# Mutating a nanobody against a glutaredoxin family protein

Our target was a glutaredoxin family protein from Exiguobacterium: MKITVYTSENCTFCKLQKEFMLEKGLNYTNVNIYESKEKFDAFKSEDGIGTPLTIVEKDNGEKVKIHGFNLLEIEKQLQLSDNN

Here is the starting nanobody, numbered sequentially along its chain: EVQLVESGGGLVQPGGSLRLSCAASGRTSGRQFYGWFRQAPGQEREFVALIIWSTGIADYSDSAKGRFTISRDNAKNTVYLQMNSLKPEDTGVYFCAAMSGSYDLEDYWGQGTQVTVSS

The predicted pose of the binder on its target:
């Protein structure tokens, strides 16, 4: 499973999501969308509208896009609080 | 939906302290973001502090860091803002907010409580 989080500076939800993911021990790649044109273009190619944008690529090929720091959606898609 | 009622505002001298409270009622999923924004006359509403309800993880504006502390009380469904070392530039209406962190979900706002810092 590969997790990518697109972020920007001065983004409180980006800061909160990073701290949340660190607390949960989740490994992810942080992509600052203003660091280069290449990174901004990658963000737009994932249908980026604002930050944070979380992309989860599962080993089975499934791809999930989560717009904003939607805590409930992140927990559901990453199965952090659900022990079915 | 969520209803928010702020209290604790008032007039205080520079260097003083105030504690704001925000009582939340209605649907709370326990994974929402709660916090405080403020607005001075003639200015845009600005971020002060935000907390993840479920974990207590918080973020602060640069102007609030070191002086303000956000906290919550699960039993009372209440968010607090402890404001210390108040300055005249902290004057404004303080709004409680319940936010989803998602661009397509509605945020909820209280009516605001006035904080005035003046000698």
């Amino acid at each position: 499973m590969k997790i990518t989080v697109y972020t920007s500076e001065n983004c409180t939800f980006c800061k909160l999501q990073k701290e949340f993911m660190l607390e949960k021990g989740l490994n992810y790649t942080n992509v600052n969308i203003y660091e280069s044109k290449e990174k901004f273009d990658a963000f737009k190619s994932e249908d980026g509208i604002g930050t944070p944008l979380t992309i989860v690529e599962k080993d089975n090929g499934e791809k999930v896009k989560i717009h904003g720091f939607n805590l409930l959606e992140i927990e559901k898609q990453l199965q952090l609080s659900d022990n079915n | 939906e969520v209803q928010l009622v702020e209290s604790g505002g008032g007039l205080v001298q520079p260097g003083g302290s105030l504690r704001l409270s925000c009582a939340a009622s209605g649907r709370t999923s326990g994974r929402q973001f709660y916090g405080w924004f403020r607005q001075a006359p003639g200015q845009e509403r600005e971020f002060v502090a935000l907390i993840i309800w479920s974990t207590g993880i918080a973020d602060y504006s640069d102007s609030a860091k070191g002086r303000f502390t956000i906290s919550r009380d699960n039993a009372k469904n209440t968010v607090y803002l402890q404001m210390n070392s108040l300055k005249p530039e902290d004057t404004g209406v303080y709004f409680c907010a319940a936010m989803s962190g998602s661009y397509d979900l509605e945020d909820y706002w209280g009516q605001g409580t006035q904080v005035t810092v003046s000698s």

Every structure and binding effect described here was predicted by computation rather than measured.

## Round 1: L50I

We began in CDR2 with L50I, which was predicted to be deleterious. Isoleucine lay against the target's Phe13 and Leu16, just as leucine had, but its neighbors shifted. The binder's Asp59 lost its hydrogen bond to target Thr12 and gained a salt bridge with Lys15, while moving close to the like-charged Glu19. The binder's Thr55 and Ile57 also lost contact with Phe20 and Glu19, respectively. Moving the side chain's branch point may have unsettled the surrounding fit.

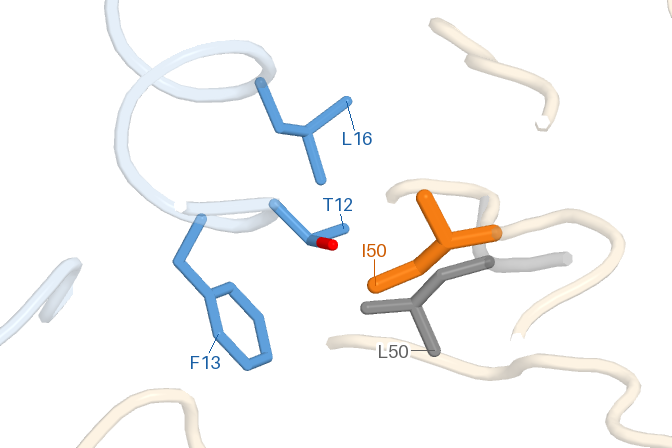
L50I beside target Thr12, Phe13 and Leu16, with the old side chain in gray, the new one in orange and the target's residues in blue. Throughout, dashed lines are the polar contacts of just the one model drawn; the discussion ignores those that don't recur across predictions.

## Round 2: M99S + Y103N

Back on the starting design, M99S + Y103N in CDR3 was strongly disfavored by the calculation. Met99 had rested on the target's Phe13, while Tyr103 had covered Gly50 and hydrogen-bonded to the backbone of Thr51. With two smaller polar residues, the nanobody could no longer be placed reliably. Lost packing surface was a plausible cause, though we could not divide the blame.

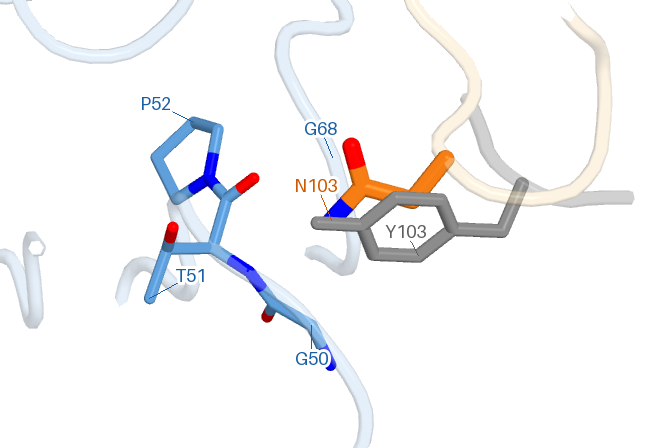
Y103N with target Gly50, Thr51, Pro52 and Gly68.

## Round 3: I57V + Y103A

The calculation also strongly disfavored I57V + Y103A. In CDR2, Ile57 had stretched across Glu19, Phe20 and Glu23 on a target helix. Valine shortened it by one carbon, while alanine removed the ring of binder Tyr103. No convincing complex emerged, and either truncation could have been responsible.

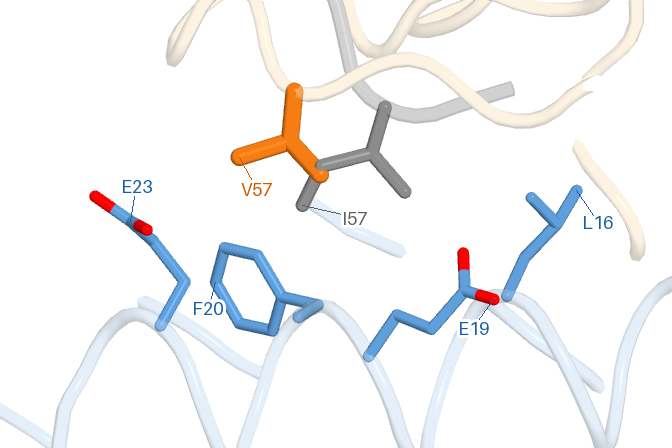
I57V facing target Leu16, Glu19, Phe20 and Glu23.

## Round 4: T55I + G101L

Next came T55I + G101L, predicted to be highly deleterious. The binder's Thr55 had touched target Phe20, and Gly101 in CDR3 had formed a backbone-to-backbone hydrogen bond with target Phe69. The variant had no dependable binding arrangement. Glycine lets two main chains approach closely, so leucine may have obstructed that approach, although T55I could have contributed too.

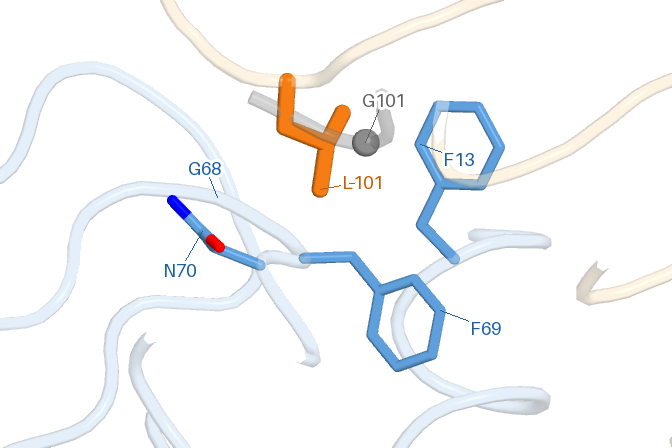
G101L near target Phe13, Gly68, Phe69 and Asn70.

## Round 5: S29Y + L105Y

The pair S29Y + L105Y was disfavored by the calculation. Neither Ser29 in CDR1 nor Leu105 in CDR3 had touched the target consistently. Afterward, Tyr29 still made no lasting contact, and Tyr105 only grazed target Asn70. Two aromatic rings thus added almost no interface, but the contacts did not explain the decline.

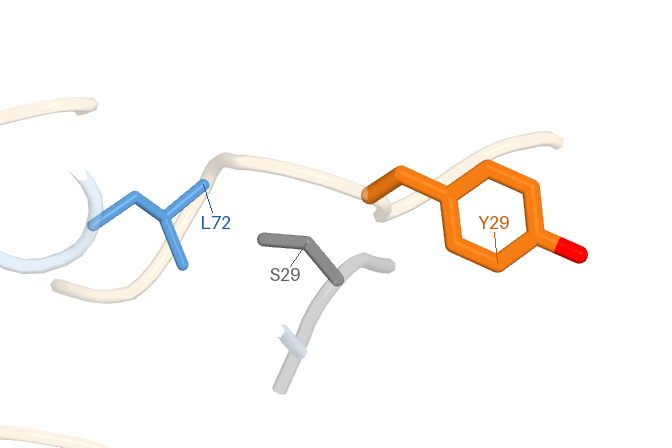
S29Y with target Leu72.

## Round 6: I57N

On its own, I57N was predicted to be highly deleterious. Isoleucine had offered a nonpolar surface to the target's Phe20, between Glu19 and Glu23, and with asparagine the model found no trustworthy placement. The two residues are similar in size, so this pointed to a need for hydrophobic packing. Even glutamates have methylene groups that a nonpolar neighbor can rest on.

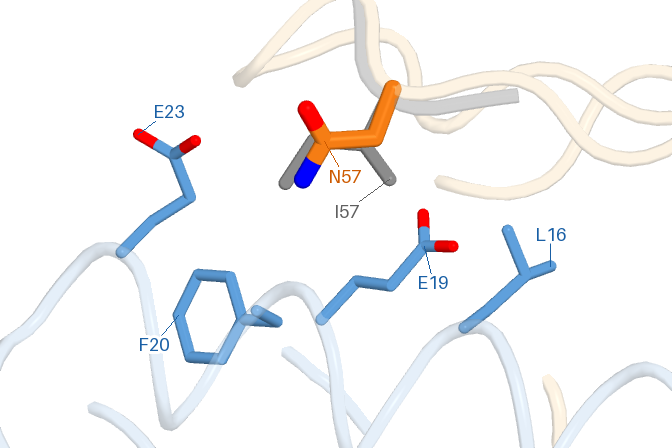
I57N laid onto the earlier design's pose, beside target Leu16, Glu19, Phe20 and Glu23.

## Round 7: S102K + Y103H

For S102K + Y103H, the predicted effect was highly deleterious. The binder's Ser102 had only brushed target His67 and Asn70, while Tyr103 had met Gly50 and Thr51. A long cation beside a smaller, more polar ring left the complex poorly defined, without revealing which mattered. The starting design remained the current lead.

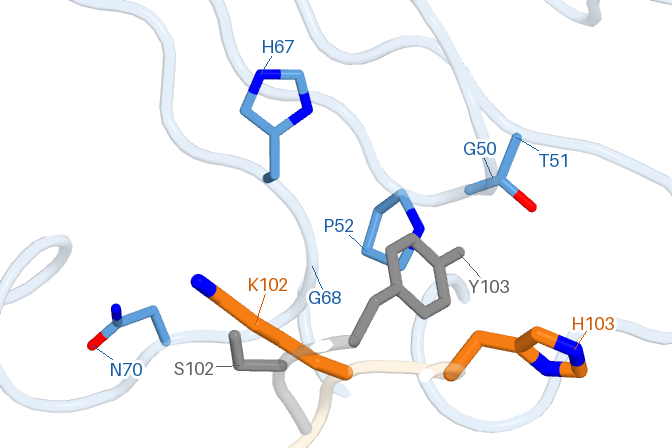
S102K + Y103H near target Gly50, Thr51, Pro52, His67, Gly68 and Asn70.

## Round 8: G30R + R31Y

In CDR1, G30R + R31Y was favored by the calculation and became the current lead. Neither position had held a consistent target contact before. Now Arg30 lay against the target's Leu72, presumably using the hydrocarbon part of its side chain, while Tyr31 made no steady contact. The added packing was an appealing explanation, but either mutation might have helped by reshaping the loop, so the credit belonged to the pair.

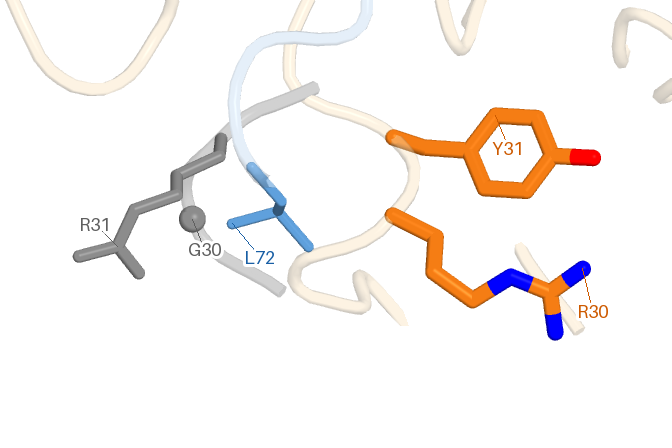
G30R + R31Y near target Leu72, with the old binder laid onto the new pose.

## Round 9: I52V + T55N

Made on that new lead, I52V + T55N was strongly disfavored by the calculation. In CDR2, Ile52 had bridged the target's Leu16, Phe20 and Phe69, with Thr55 also meeting Phe20. Both mutations withdrew nonpolar surface from this hydrophobic patch, which may be why the variant could not be positioned with confidence.

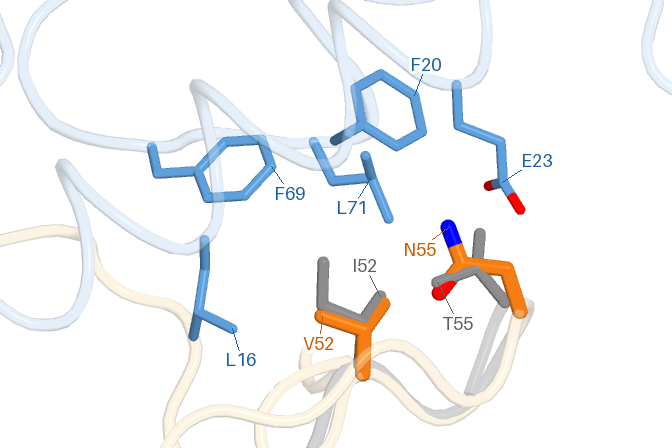
I52V + T55N laid onto the earlier design's pose, with target Leu16, Phe20, Glu23, Phe69 and Leu71.

## Round 10: I52V + M99Y

I52V + M99Y was likewise predicted to be highly deleterious. Besides shortening binder Ile52, it replaced the flexible Met99, which had lain on target Phe13, with a broad, rigid ring. Again no reliable complex formed. Valine 52 was common to this round and the previous one, which made it suspect, but it was never tested alone.

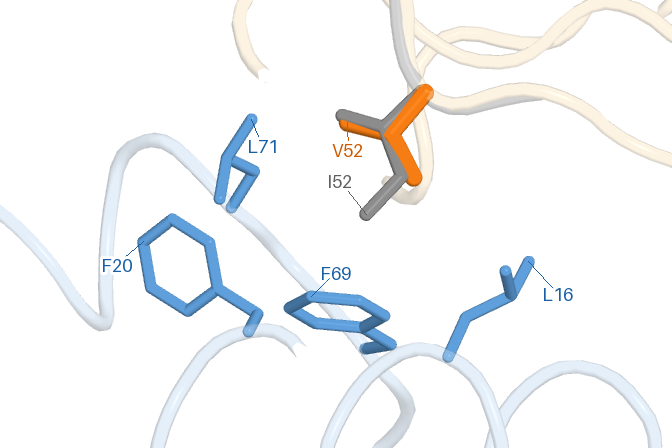
I52V laid onto the earlier design's pose, among target Leu16, Phe20, Phe69 and Leu71.

## Round 11: R30M + Y103W

The calculation disfavored R30M + Y103W. Methionine kept the contact that binder Arg30 had made with target Leu72. In the current lead, Tyr103 had come to rest on target Ile49 and His67, and tryptophan met the same two residues. With the partners unchanged, the contacts left the loss unexplained. The extra hydrophobicity had brought no predicted gain.

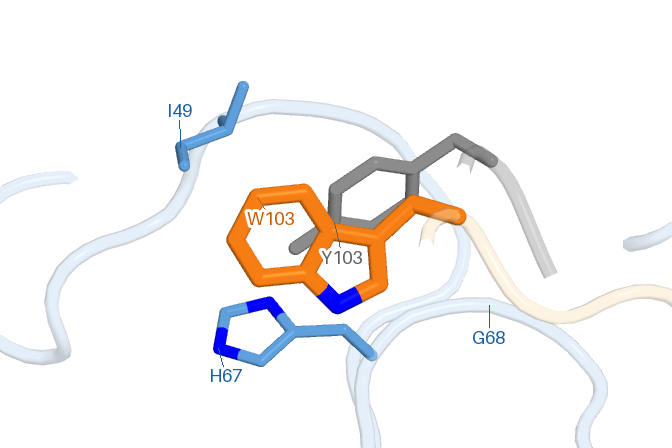
Y103W beside target Ile49, His67 and Gly68.

## Round 12: F33L + D59N

Then came F33L + D59N, strongly disfavored by the calculation. Phe33 in CDR1 had nestled among the target's Phe13, Leu16 and Phe69, while Asp59 in CDR2 had lain against Lys15 and Leu16. The variant gave no credible arrangement. Leucine may have filled the aromatic cluster poorly, and asparagine also removed a negative charge beside the target's lysine.

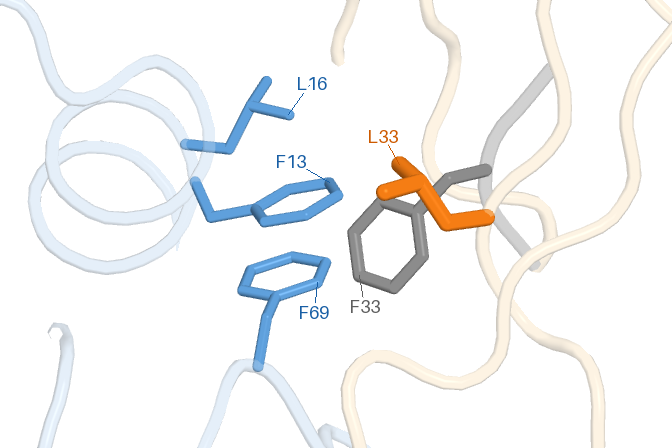
F33L among target Phe13, Leu16 and Phe69.

## Round 13: Y103P

The single mutation Y103P was predicted to be beneficial, and we carried it forward with Arg30 and Tyr31 as the current lead. Tyrosine had contacted the target's Ile49 and His67, whereas proline kept only His67, so the gain came despite a lost partner. Proline restricts the backbone and may have held CDR3 in a suitable shape, which asparagine, alanine, histidine and tryptophan could not do in the same way. Those had all been tested alongside other mutations, so the comparison was only suggestive.

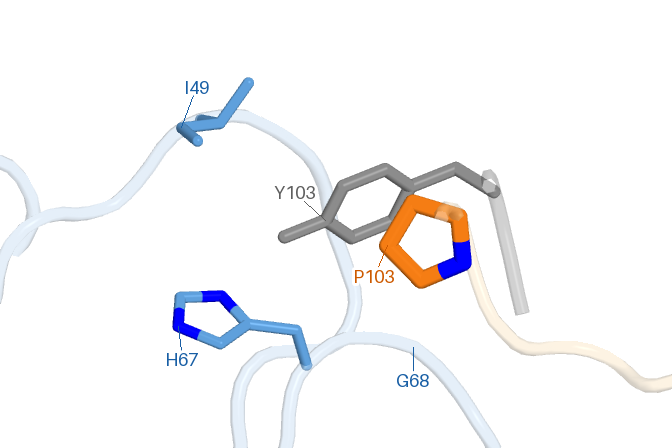
Y103P with target Ile49, His67 and Gly68.

## Round 14: R30S + F33M

On the proline-containing lead, R30S + F33M was predicted to be highly deleterious. By now the binder's Arg30 only skimmed target Leu72, while Phe33 still engaged Phe13, Leu16 and Phe69. The variant's placement was uncertain. As in round 12, a nonaromatic residue had replaced Phe33, suggesting that its flat ring mattered, though both tests included a second mutation.

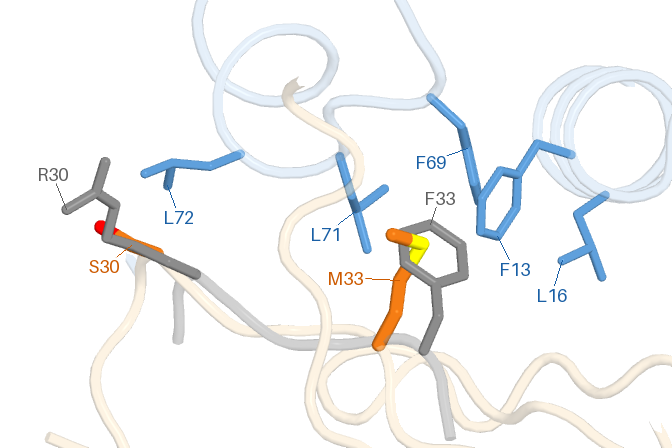
R30S + F33M with target Phe13, Leu16, Phe69, Leu71 and Leu72.

## Round 15: D59N

Tested alone, D59N was disfavored by the calculation. In the current lead, binder Asp59 hydrogen-bonded to target Thr12 and lay against Lys15 and Leu16. Asparagine preserved the packing but lost the bond. The carboxylate was probably the better acceptor, and its charge may have suited the nearby lysine. This milder outcome hinted that F33L had contributed to the collapse in round 12, although the leads differed.

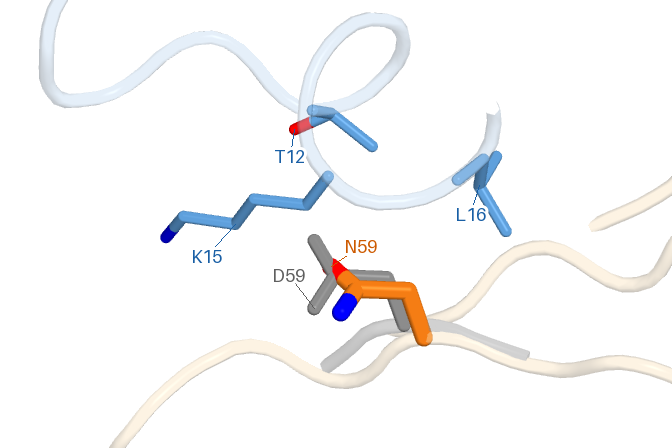
D59N beside target Thr12, Lys15 and Leu16.

## Round 16: G101S

Even the small mutation G101S was predicted to be highly deleterious. Serine touched target Asn70, but the backbone hydrogen bond to Phe69 was gone. Elsewhere, the binder's Gln32 left Leu71, Pro103 left His67, and Asp59 lost its bond to Thr12, with only a new contact between binder Leu50 and Thr12 in return. Together with the leucine in round 4, this suggested that position 101 needed glycine's small size or backbone freedom.

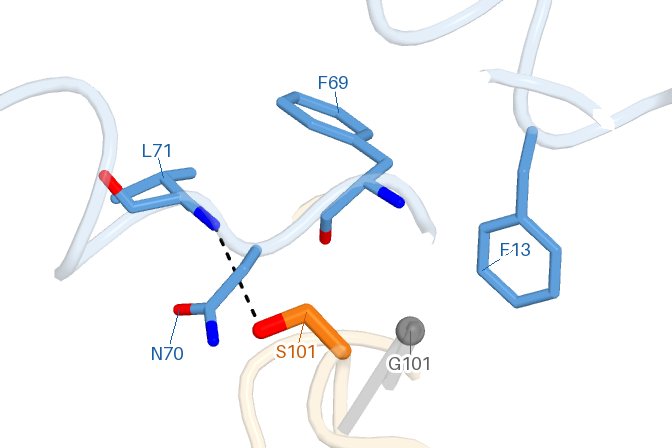
G101S near target Phe13, Phe69, Asn70 and Leu71.

## Round 17: S29A + D59G

The calculation strongly disfavored S29A + D59G. In the current lead, binder Ser29 rested on target Leu72, which alanine scarcely reached. Glycine 59 gave up both the hydrogen bond to Thr12 and the Lys15 contact, keeping only a faint touch on Leu16. Meanwhile, target Phe20 exchanged binder Thr55 for Ile52 as a partner. Losing both bond and packing at position 59 could explain a larger penalty than with asparagine, but S29A may have shared in it.

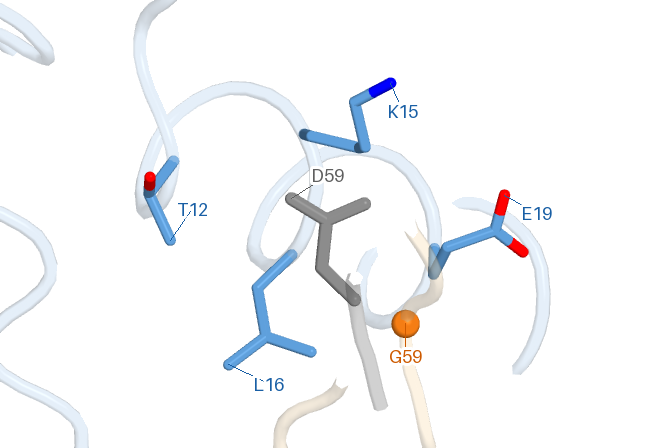
D59G with target Thr12, Lys15, Leu16 and Glu19.

## Round 18: S100M

In CDR3, S100M was predicted to be highly deleterious. Serine and methionine both made only glancing contact with the target's Phe69 and Asn70, so the local contacts explained little. Farther away, binder Gln32 gained Leu72, but Asp59 lost its bond to Thr12 and Pro103 lost His67. Both losses had also followed G101S, suggesting that changes in this stretch could shift the nanobody's overall seating.

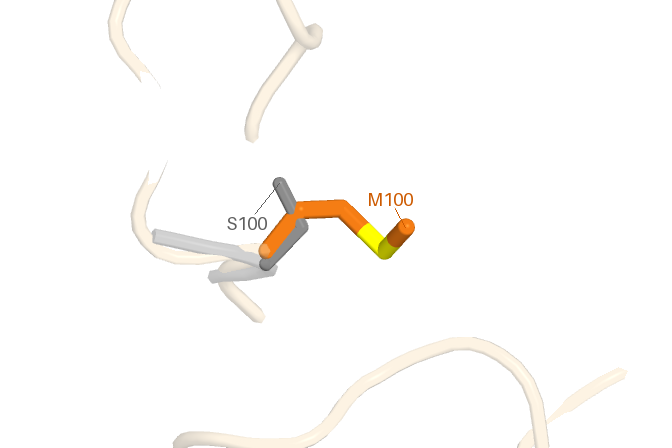
S100M, with no target residue close enough to be drawn.

## Round 19: I57R + E106P

The combination I57R + E106P was strongly disfavored by the calculation. Binder Ile57 had covered target Glu19, Phe20 and Glu23, while Glu106 in CDR3 had made no regular contact. Arginine might seem a natural partner for two glutamates, yet no well-defined complex resulted. As with asparagine, losing compact nonpolar packing on Phe20 was a possible cause, but proline could also have distorted CDR3.

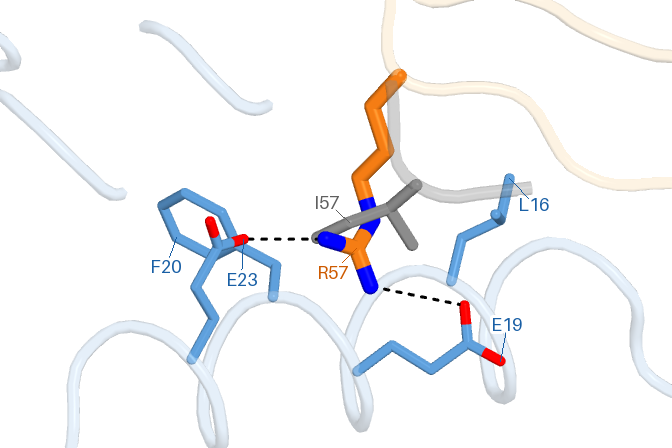
I57R facing target Leu16, Glu19, Phe20 and Glu23.

## What this target wants from a binder

The best design came from round 13 and carried G30R + R31Y + Y103P. It was strongly favored by the calculation over the start, with a moderately confident predicted interface.

Here is its sequence: EVQLVESGGGLVQPGGSLRLSCAASGRTSRYQFYGWFRQAPGQEREFVALIIWSTGIADYSDSAKGRFTISRDNAKNTVYLQMNSLKPEDTGVYFCAAMSGSPDLEDYWGQGTQVTVSS

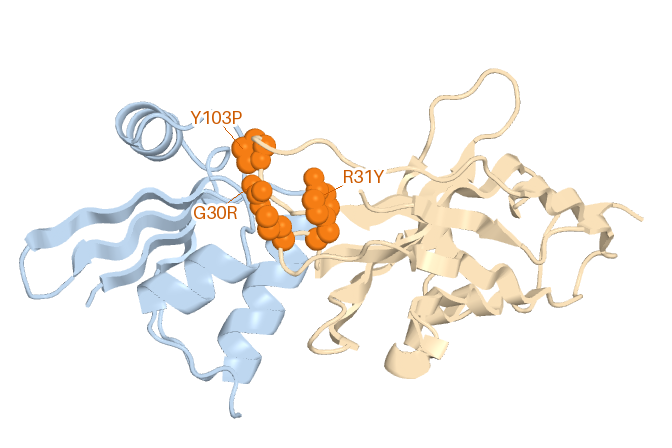
The whole final complex, with the target in pale blue, the binder in pale orange and the side chains that differ from the start as orange spheres.

The predictions favored a closely fitted hydrophobic surface over the target's Phe13, Leu16, Phe20 and Phe69. The binder supplied it with the aromatic Phe33, the aliphatic Leu50, Ile52 and Ile57, and the flexible Met99, with Thr55 beside target Phe20 and framework Phe47 on Thr12. Single mutations supported leucine over isoleucine at 50 and a nonpolar side chain at 57, while evidence for the other positions tested came from pairs.

Around that patch, the calculation preferred two hydrogen bonds, one from binder Asp59 to target Thr12 and one between the backbones of binder Gly101 and target Phe69. In CDR3, it favored a small serine at 100, glycine at 101 and proline at 103, against target His67. In CDR1, it favored Arg30 and Tyr31 together, although in the best design it was their neighbors Ser29 and Gln32 that rested on target Leu72 and Leu71.

What the predictions argued against was shrinking the hydrophobic side chains or making them polar, removing the carboxylate at 59, and adding bulk at 100 or 101. Larger residues at the rim offered no dependable benefit, and the favored proline touched fewer target residues than the tyrosine it replaced.